The target was a Deinococcus protein containing a 4'-phosphopantetheinyl transferase N-terminal domain, and its site spanned helix, strand and loop residues.

Target sequence: MLGRLSHFTDAPLQLAGMEVAGQEVWTVQSGDLPGTGLVAVPAQTPPLPPLPPHAHARRRQEQAAGRTCAAEALRRAGWTGSLSLGRGPGGAPSWPPGFSGSLAHSGALALAVTGPSTLALGLDLEERSPLLSGPALLRHVLRESAFKAAFPTAQVPFDPAAFAVTVLTPDRAELTLTRTLAPGWVRGQRLRAVWAQTTGHLAALTCQPLHPLFQDPVSQELP

Starting 64-residue minibinder: MKKRPVELIEKIDEDDDDTVIANVNGKEVELSDSDSLYIAAETDDGIEIYEFTEDGTFKLIKTL

Modelled complex:
């Protein structure tokens, strides 16, 4: 086993995917003290029925699976309020007070992660296929995960060229912003990620402390 | 003898579109394919550099 890189918070982050009896199992661990301020909590729905042939129905099934994963992640993280997530800009889930998170779905698999609202979290999960595989897929999944972490506060359209993969190990990565997207997301900023793969999927999770600008905005806006 | 991962850090603003310039433990290395991805590991015999393949495996391509 290769060693762990400790370039993240005080608690190491790990993403792992395994096949057990023909089913994929994905886990996220974020250090020694689950439930502290930097813990991500993954959840995965039970296997879904085959995707419907129509894009509209397929999208609804995928969104429902993702939101079921998100509800379970919130329950495991200790959230006691409504597990029915709202919709934010771009259809993204609105996470409850004190929480951030991300969800992803690909084929019949869905996954969600949640953590404290002081973290920018972005999760992407993609099927491996002959048409999109290897380094092209890994770069894509890493870039998507970084964008999804930045989007709630940057609120800009996705631009894959804005995130360069600049560090890679067998289970970790860093992406560097090639241009400024918004205040708090500036050129040269590094975003930390973990990644893993199975025979069926490749996944990445970006987990980056939010810039202080996004952590205490209220006092500045009062007239 | 064990392999130990080390960071391979790619330069963002490359001087040559056909190659990748990277830094591994303070040494600059030219790698031949800007569309590929690379990792590094340290061994007793030096630093090994691997390319991430289309099959999702790592193939040794260079030793420093």
């Amino acid at each position: 086993m290769l060693g762990r890189l400790s370039h993240f918070t005080d608690a190491p982050l790990q993403l792992a995917g395994m096949e057990v009896a023909g089913q994929e199992v994905w886990t996220v661990q974020s250090g020694d003290l689950p439930g502290t301020g930097l813990v991500a909590v993954p959840a995965q729905t039970p296997p879904l029925p085959p995707l419907p042939p129509h894009a509209h129905a397929r999208r609804r099934q995928e969104q429902a699976a993702g939101r079921t994963c998100a509800a379970e992640a919130l329950r495991r993280a200790g959230w006691t309020g409504s597990l029915s997530l709202g919709r934010g800009p771009g259809g993204a889930p609105s996470w409850p007070p004190g929480f951030s998170g991300s969800l992803a779905h690909s084929g019949a698999l869905a996954l969600a992660v949640t953590g404290p609202s002081t973290l920018a979290l972005g999760l992407d999960l993609e099927e491996r296929s002959p048409l999109l595989s290897g380094p092209a897929l890994l770069r894509h999944v890493l870039r998507e995960s970084a964008f999804k972490a930045a989007f709630p506060t940057a609120q800009v359209p996705f631009d894959p060229a804005a995130f360069a993969v600049t560090v890679l190990t067998p289970d970790r990565a860093e992406l560097t912003l090639t241009r400024t997207l918004a205040p708090g997301w500036v050129r040269g900023q590094r975003l930390r990620a973990v990644w893993a793969q199975t025979t069926g999927h490749l996944a990445a999770l970006t987990c980056q402390p939010l810039h202080p600008l996004f952590q205490d905005p209220v006092s500045q806006e009062l007239p | 003898m064990k392999k130990r991962p080390v960071e391979l850090i790619e330069k963002i603003d490359e001087d040559d579109d056909d190659t990748v310039i990277a830094n591994v433990n303070g040494k600059e290395v030219e790698l031949s394919d800007s569309d590929s991805l690379y990792i590094a590991a340290e061994t007793d015999d030096g630093i090994e550099i691997y390319e991430f393949t289309e099959d999702g495996t790592f193939k040794l391509i260079k030793t420093l």

The site included the target's helical P135, L138 and R139, its strand from V165 to L168, loop residue P170, and strand residues W195 and Q197. All structures and binding effects here came from computation, not experiment. Each mutant was made from the template, meaning the best design so far, and all substitutions were in the binder.

The P5->L/S34->D/G56->H mutant was compared with the template, and its predicted binding was far worse. L5 still lay against target P170, and position 34 still only grazed target R139. H56 kept glycine's backbone hydrogen bond to target Q197 and added packing against R128, G134, Q197 and L202, plus further hydrogen bonds. These added contacts did not explain the loss.

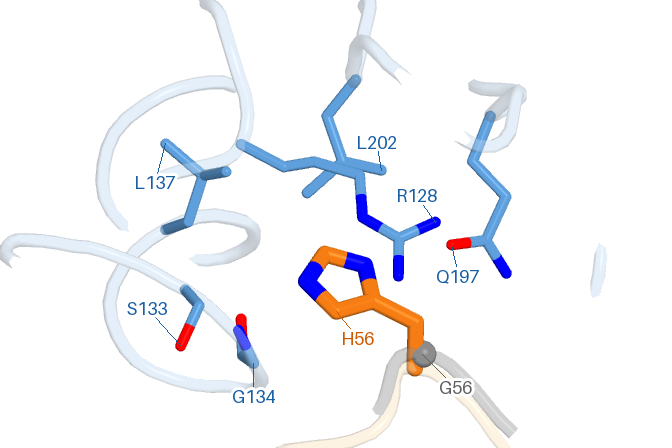
G56->H near target R128, G134, Q197 and L202, with the old side chain gray, the new one orange and target residues blue. The close-ups each come from a single predicted structure, whose polar contacts are dashed; some don't hold up in repeat predictions, and the text doesn't count them.

What P5->K/I39->Q/F52->L did to predicted binding was weaken it greatly. The mutant could not be placed reliably on the target. Binder I39 had covered target L168, T169 and P170, while F52 had nestled against P135, L138 and W195. A polar glutamine and a smaller leucine probably suited these largely nonpolar surfaces less well.

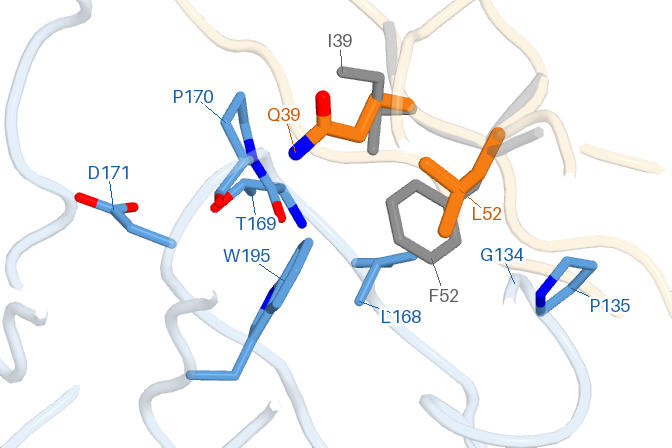
F52->L and I39->Q overlaid on the template's pose, near target P135, L168, P170 and W195.

I9->L/L37->T/F58->V made modelled binding much weaker, and no dependable bound arrangement emerged. Binder L37 had bridged the target's helix and strand, touching P135, L138, R139, V165 and L168. I9 had met target V167, and F58 target W195. The shorter threonine and valine may have left hydrophobic surface uncovered.

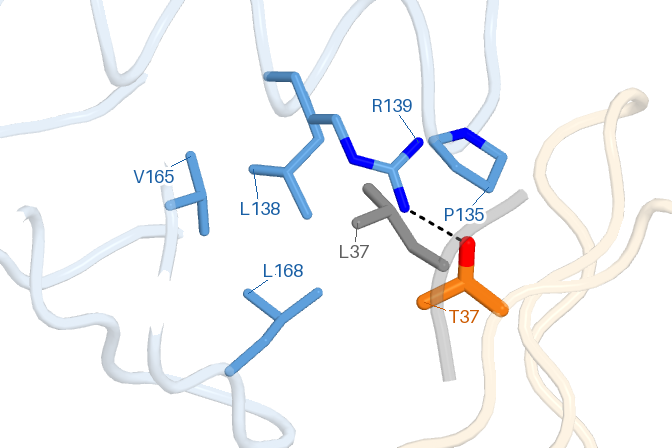
L37->T among target P135, L138, R139, V165 and L168.

Set against the template, K3->R/P5->A/F58->Y was predicted to bind far worse, with its placement uncertain. Binder K3 had made no lasting contact. Alanine may have offered target P170 less surface than proline, or tyrosine's hydroxyl may have fitted poorly beside target W195, but the effects could not be separated.

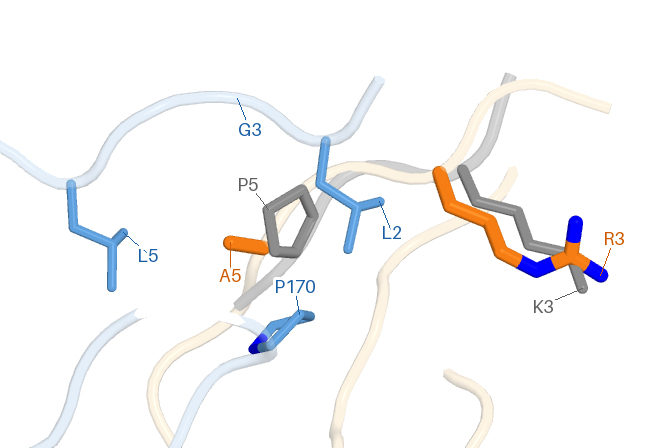
P5->A and K3->R overlaid on the template's pose, near target L2, G3, L5 and P170.

The computed effect of K3->Y/L8->E/L37->M was to weaken binding sharply, leaving no trustworthy pose. Binder L8 had only brushed target T166, V167 and L168. A charge beside that strand could have been costly, as could a flexible methionine where branched L37 had fitted.

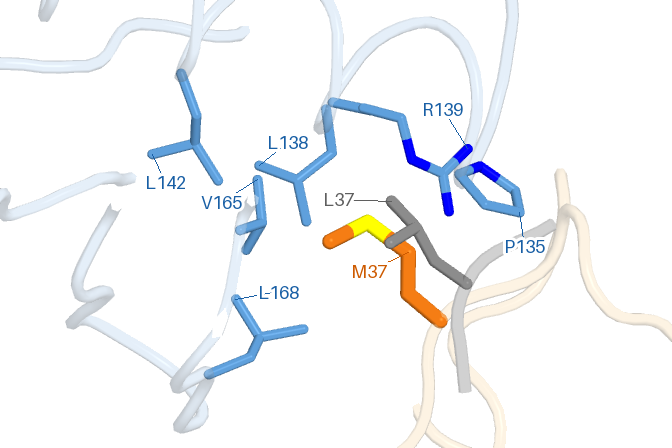
L37->M among target P135, L138, R139, L142, V165 and L168.

K11->I made predicted binding weaker. Neither lysine nor isoleucine at this binder loop position touched the target consistently, so the contacts offered no explanation.

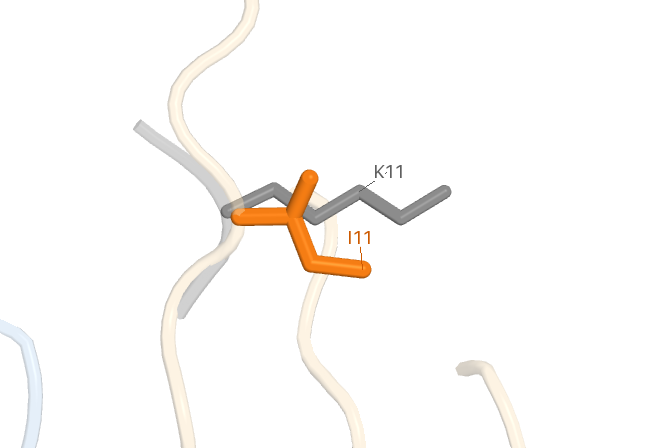
K11->I, with no target residue near enough to draw.

The K3->S mutant was assessed against the template, and its modelled binding was worse. Neither residue held onto the target. Elsewhere, binder E7 gained a salt bridge to target R190 and F58 reached target L168, but E10 lost its backbone hydrogen bond to target T166. That strand pairing may have mattered more than the gains.

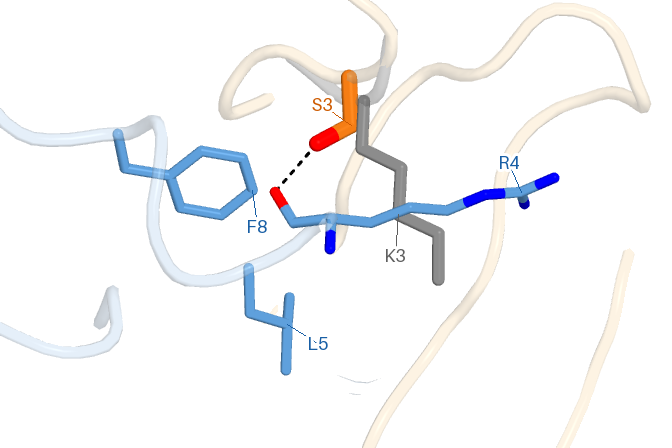
K3->S near target R4, L5 and F8, with the template overlaid on the new pose.

What E7->Q/S34->W/D55->E did to computed binding was weaken it severely. Q7 removed a negative charge near target E174, but also gave up packing on target V167, a possible cost. Despite its bulk, W34 only skimmed target R139, and E55 retained the backbone hydrogen bond to target R128.

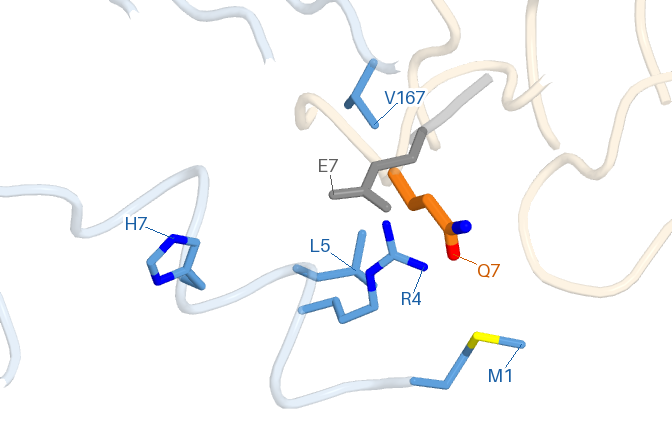
E7->Q near target M1, R4, L5, H7 and V167.

E7->D/E10->G/F52->M made expected binding much weaker, and the complex could not be modelled with confidence. Glycine may have loosened the binder strand paired with target T166, and aspartate had less reach toward target V167. Methionine also lacked the flat ring that had rested against target P135, L138 and W195.

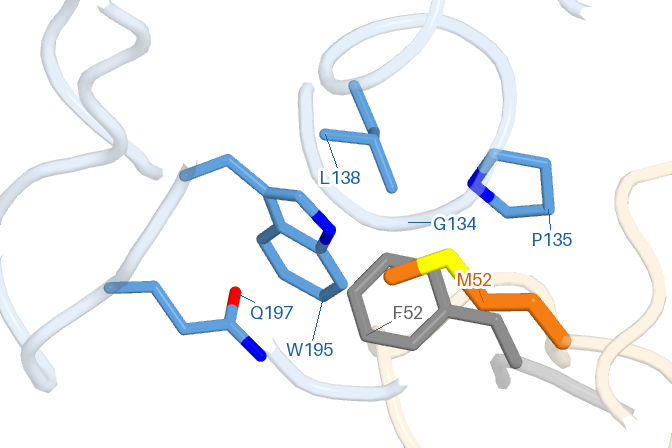
F52->M beside target G134, P135, L138, W195 and Q197.

Compared with the template, I39->T/F52->L/F58->L was predicted to bind far worse, and its position on the target was unresolved. All three substitutions shrank hydrophobic side chains on the binder's strands, probably thinning the packing over target L138, L168, P170 and W195.

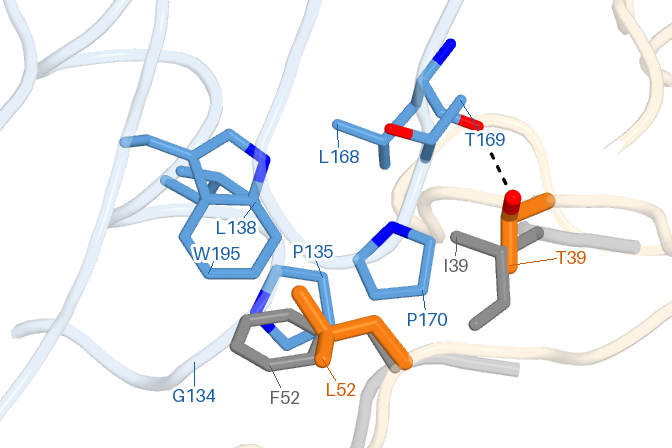
F52->L and I39->T near target P135, L138, L168, P170 and W195.

What E10->R did to predicted binding was strengthen it. In the binder's first strand, R10 kept the backbone hydrogen bond to target T166 and now also packed against that residue. Binder D35 gained a backbone hydrogen bond to target R139. These gains apparently outweighed placing another positive charge near R139, and the mutant became the template.

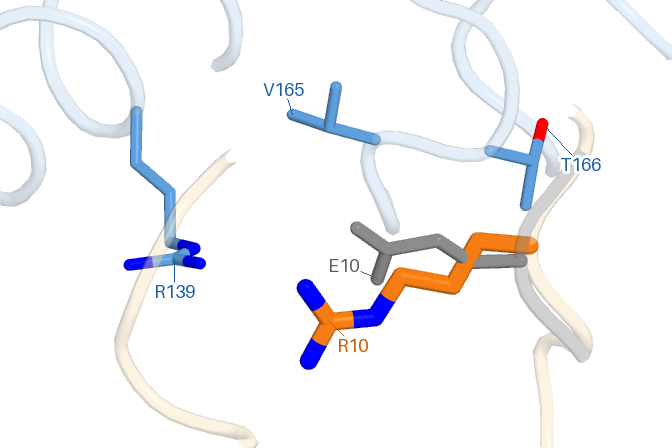
E10->R beside target R139, V165 and T166.

R10->S/I39->V/G56->S made modelled binding weaker than the new template's. S10 preserved the backbone pairing, but both it and binder I12 lost packing on target T166. V39 no longer reached target P170. S56 added a hydrogen bond to target G134, while binder E54 lost one to S133. Reduced packing was a plausible cause, and R10 stayed.

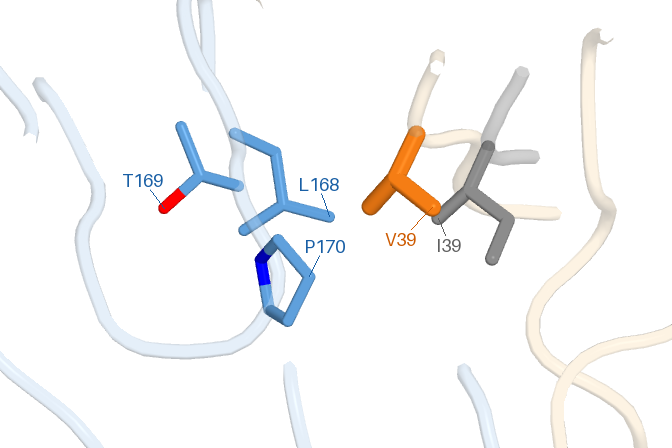
I39->V against target L168, T169 and P170.

The F58->N mutant was weighed against the template, and its computed binding was far worse. Phenylalanine in the binder's sixth strand had rested on target W195, whereas the small, polar asparagine made no stable contact. This lone substitution suggested that covering the tryptophan was important.

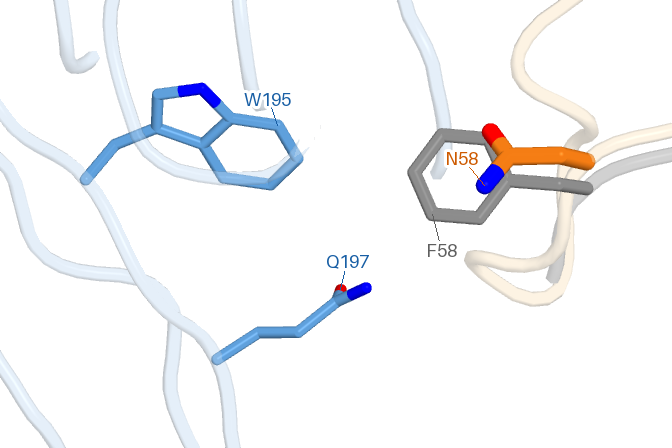
F58->N near target W195 and Q197.

The effect of E54->Q on predicted binding was to leave it about the same, so it was not kept. The binder loop still hydrogen-bonded to target S133, now through backbone, and kept its backbone bond to G134. The negative charge therefore seemed dispensable.

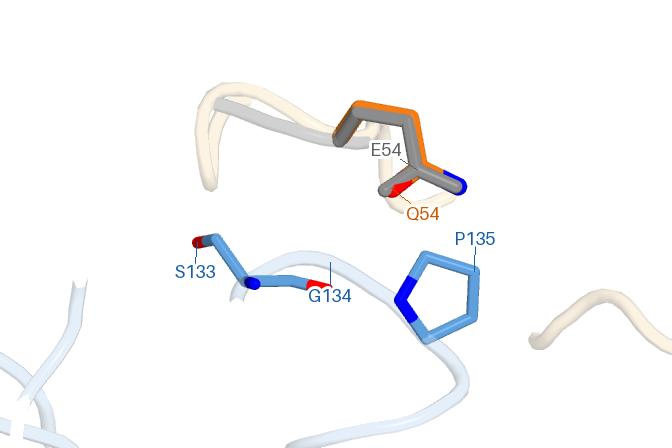
E54->Q beside target S133, G134 and P135.

L8->P/D13->E/T53->M made computed binding much weaker, with no reliable placement. Binder L8 had lightly touched the target strand around V167, T53 had grazed target G134 and P135, and D13 had lacked a consistent partner. Proline has no backbone amide hydrogen and may have disrupted strand pairing, though it was not tested alone.

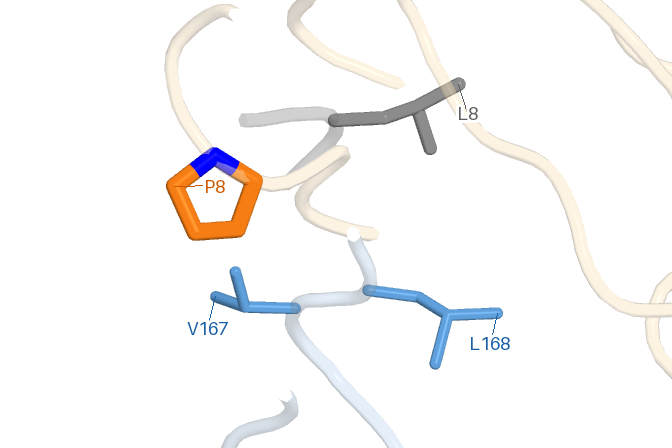
L8->P overlaid on the template's pose, beside target V167 and L168.

Set against the template, I9->E/S32->D/F52->Y was predicted to bind better, and replaced it. E9 still packed on target V167 and added a salt bridge to R190. Y52 retained phenylalanine's packing and added a hydrogen bond to target Q197. D32 made no lasting contact, and binder L37 lost touch with target V165. Adding polar bonds while largely preserving packing probably helped, although no single substitution could be credited.

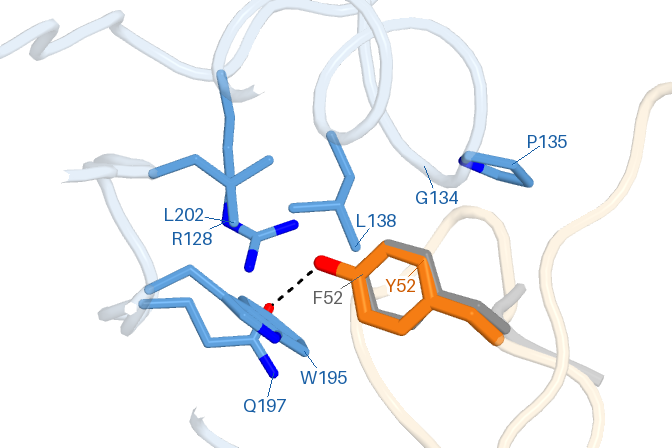
F52->Y among target G134, P135, L138, W195 and Q197.

The best design carried I9->E/E10->R/S32->D/F52->Y. It had a confidently modelled interface and was predicted to bind far better than the start.

Final sequence: MKKRPVELERKIDEDDDDTVIANVNGKEVELDDSDSLYIAAETDDGIEIYEYTEDGTFKLIKTL

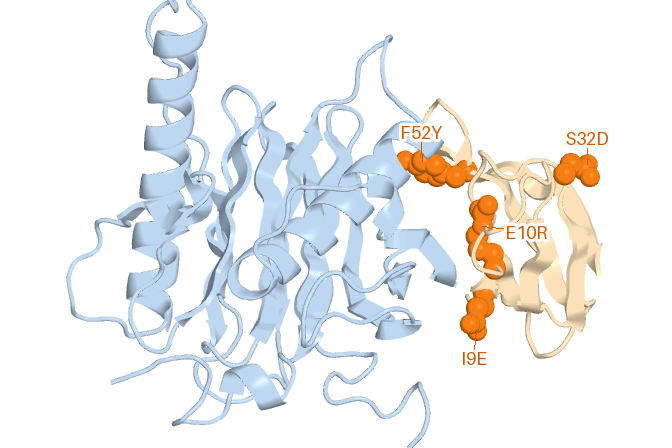
The final complex, with the target pale blue, the binder pale orange and the substituted side chains as orange spheres.

Overall, the predictions favored a binder strand paired with the target's, through backbone bonds from L8 to target L168 and from R10 to target T166. Arginine beat glutamate at binder position 10, and the best design offered E9 to target R190. They also favored substantial hydrophobic side chains: L37 between the target's helix and strand, I39 against target L168 and P170, and aromatic rings at 52 and 58 around target W195, with Y52 also bonding to Q197. The clearest thing to avoid was a small polar residue at 58. Smaller or more polar residues at 37 and 39, loss of the ring at 52, proline or glycine in the pairing strand, and replacement of G56 also accompanied weaker predicted binding, but were tested only alongside other substitutions.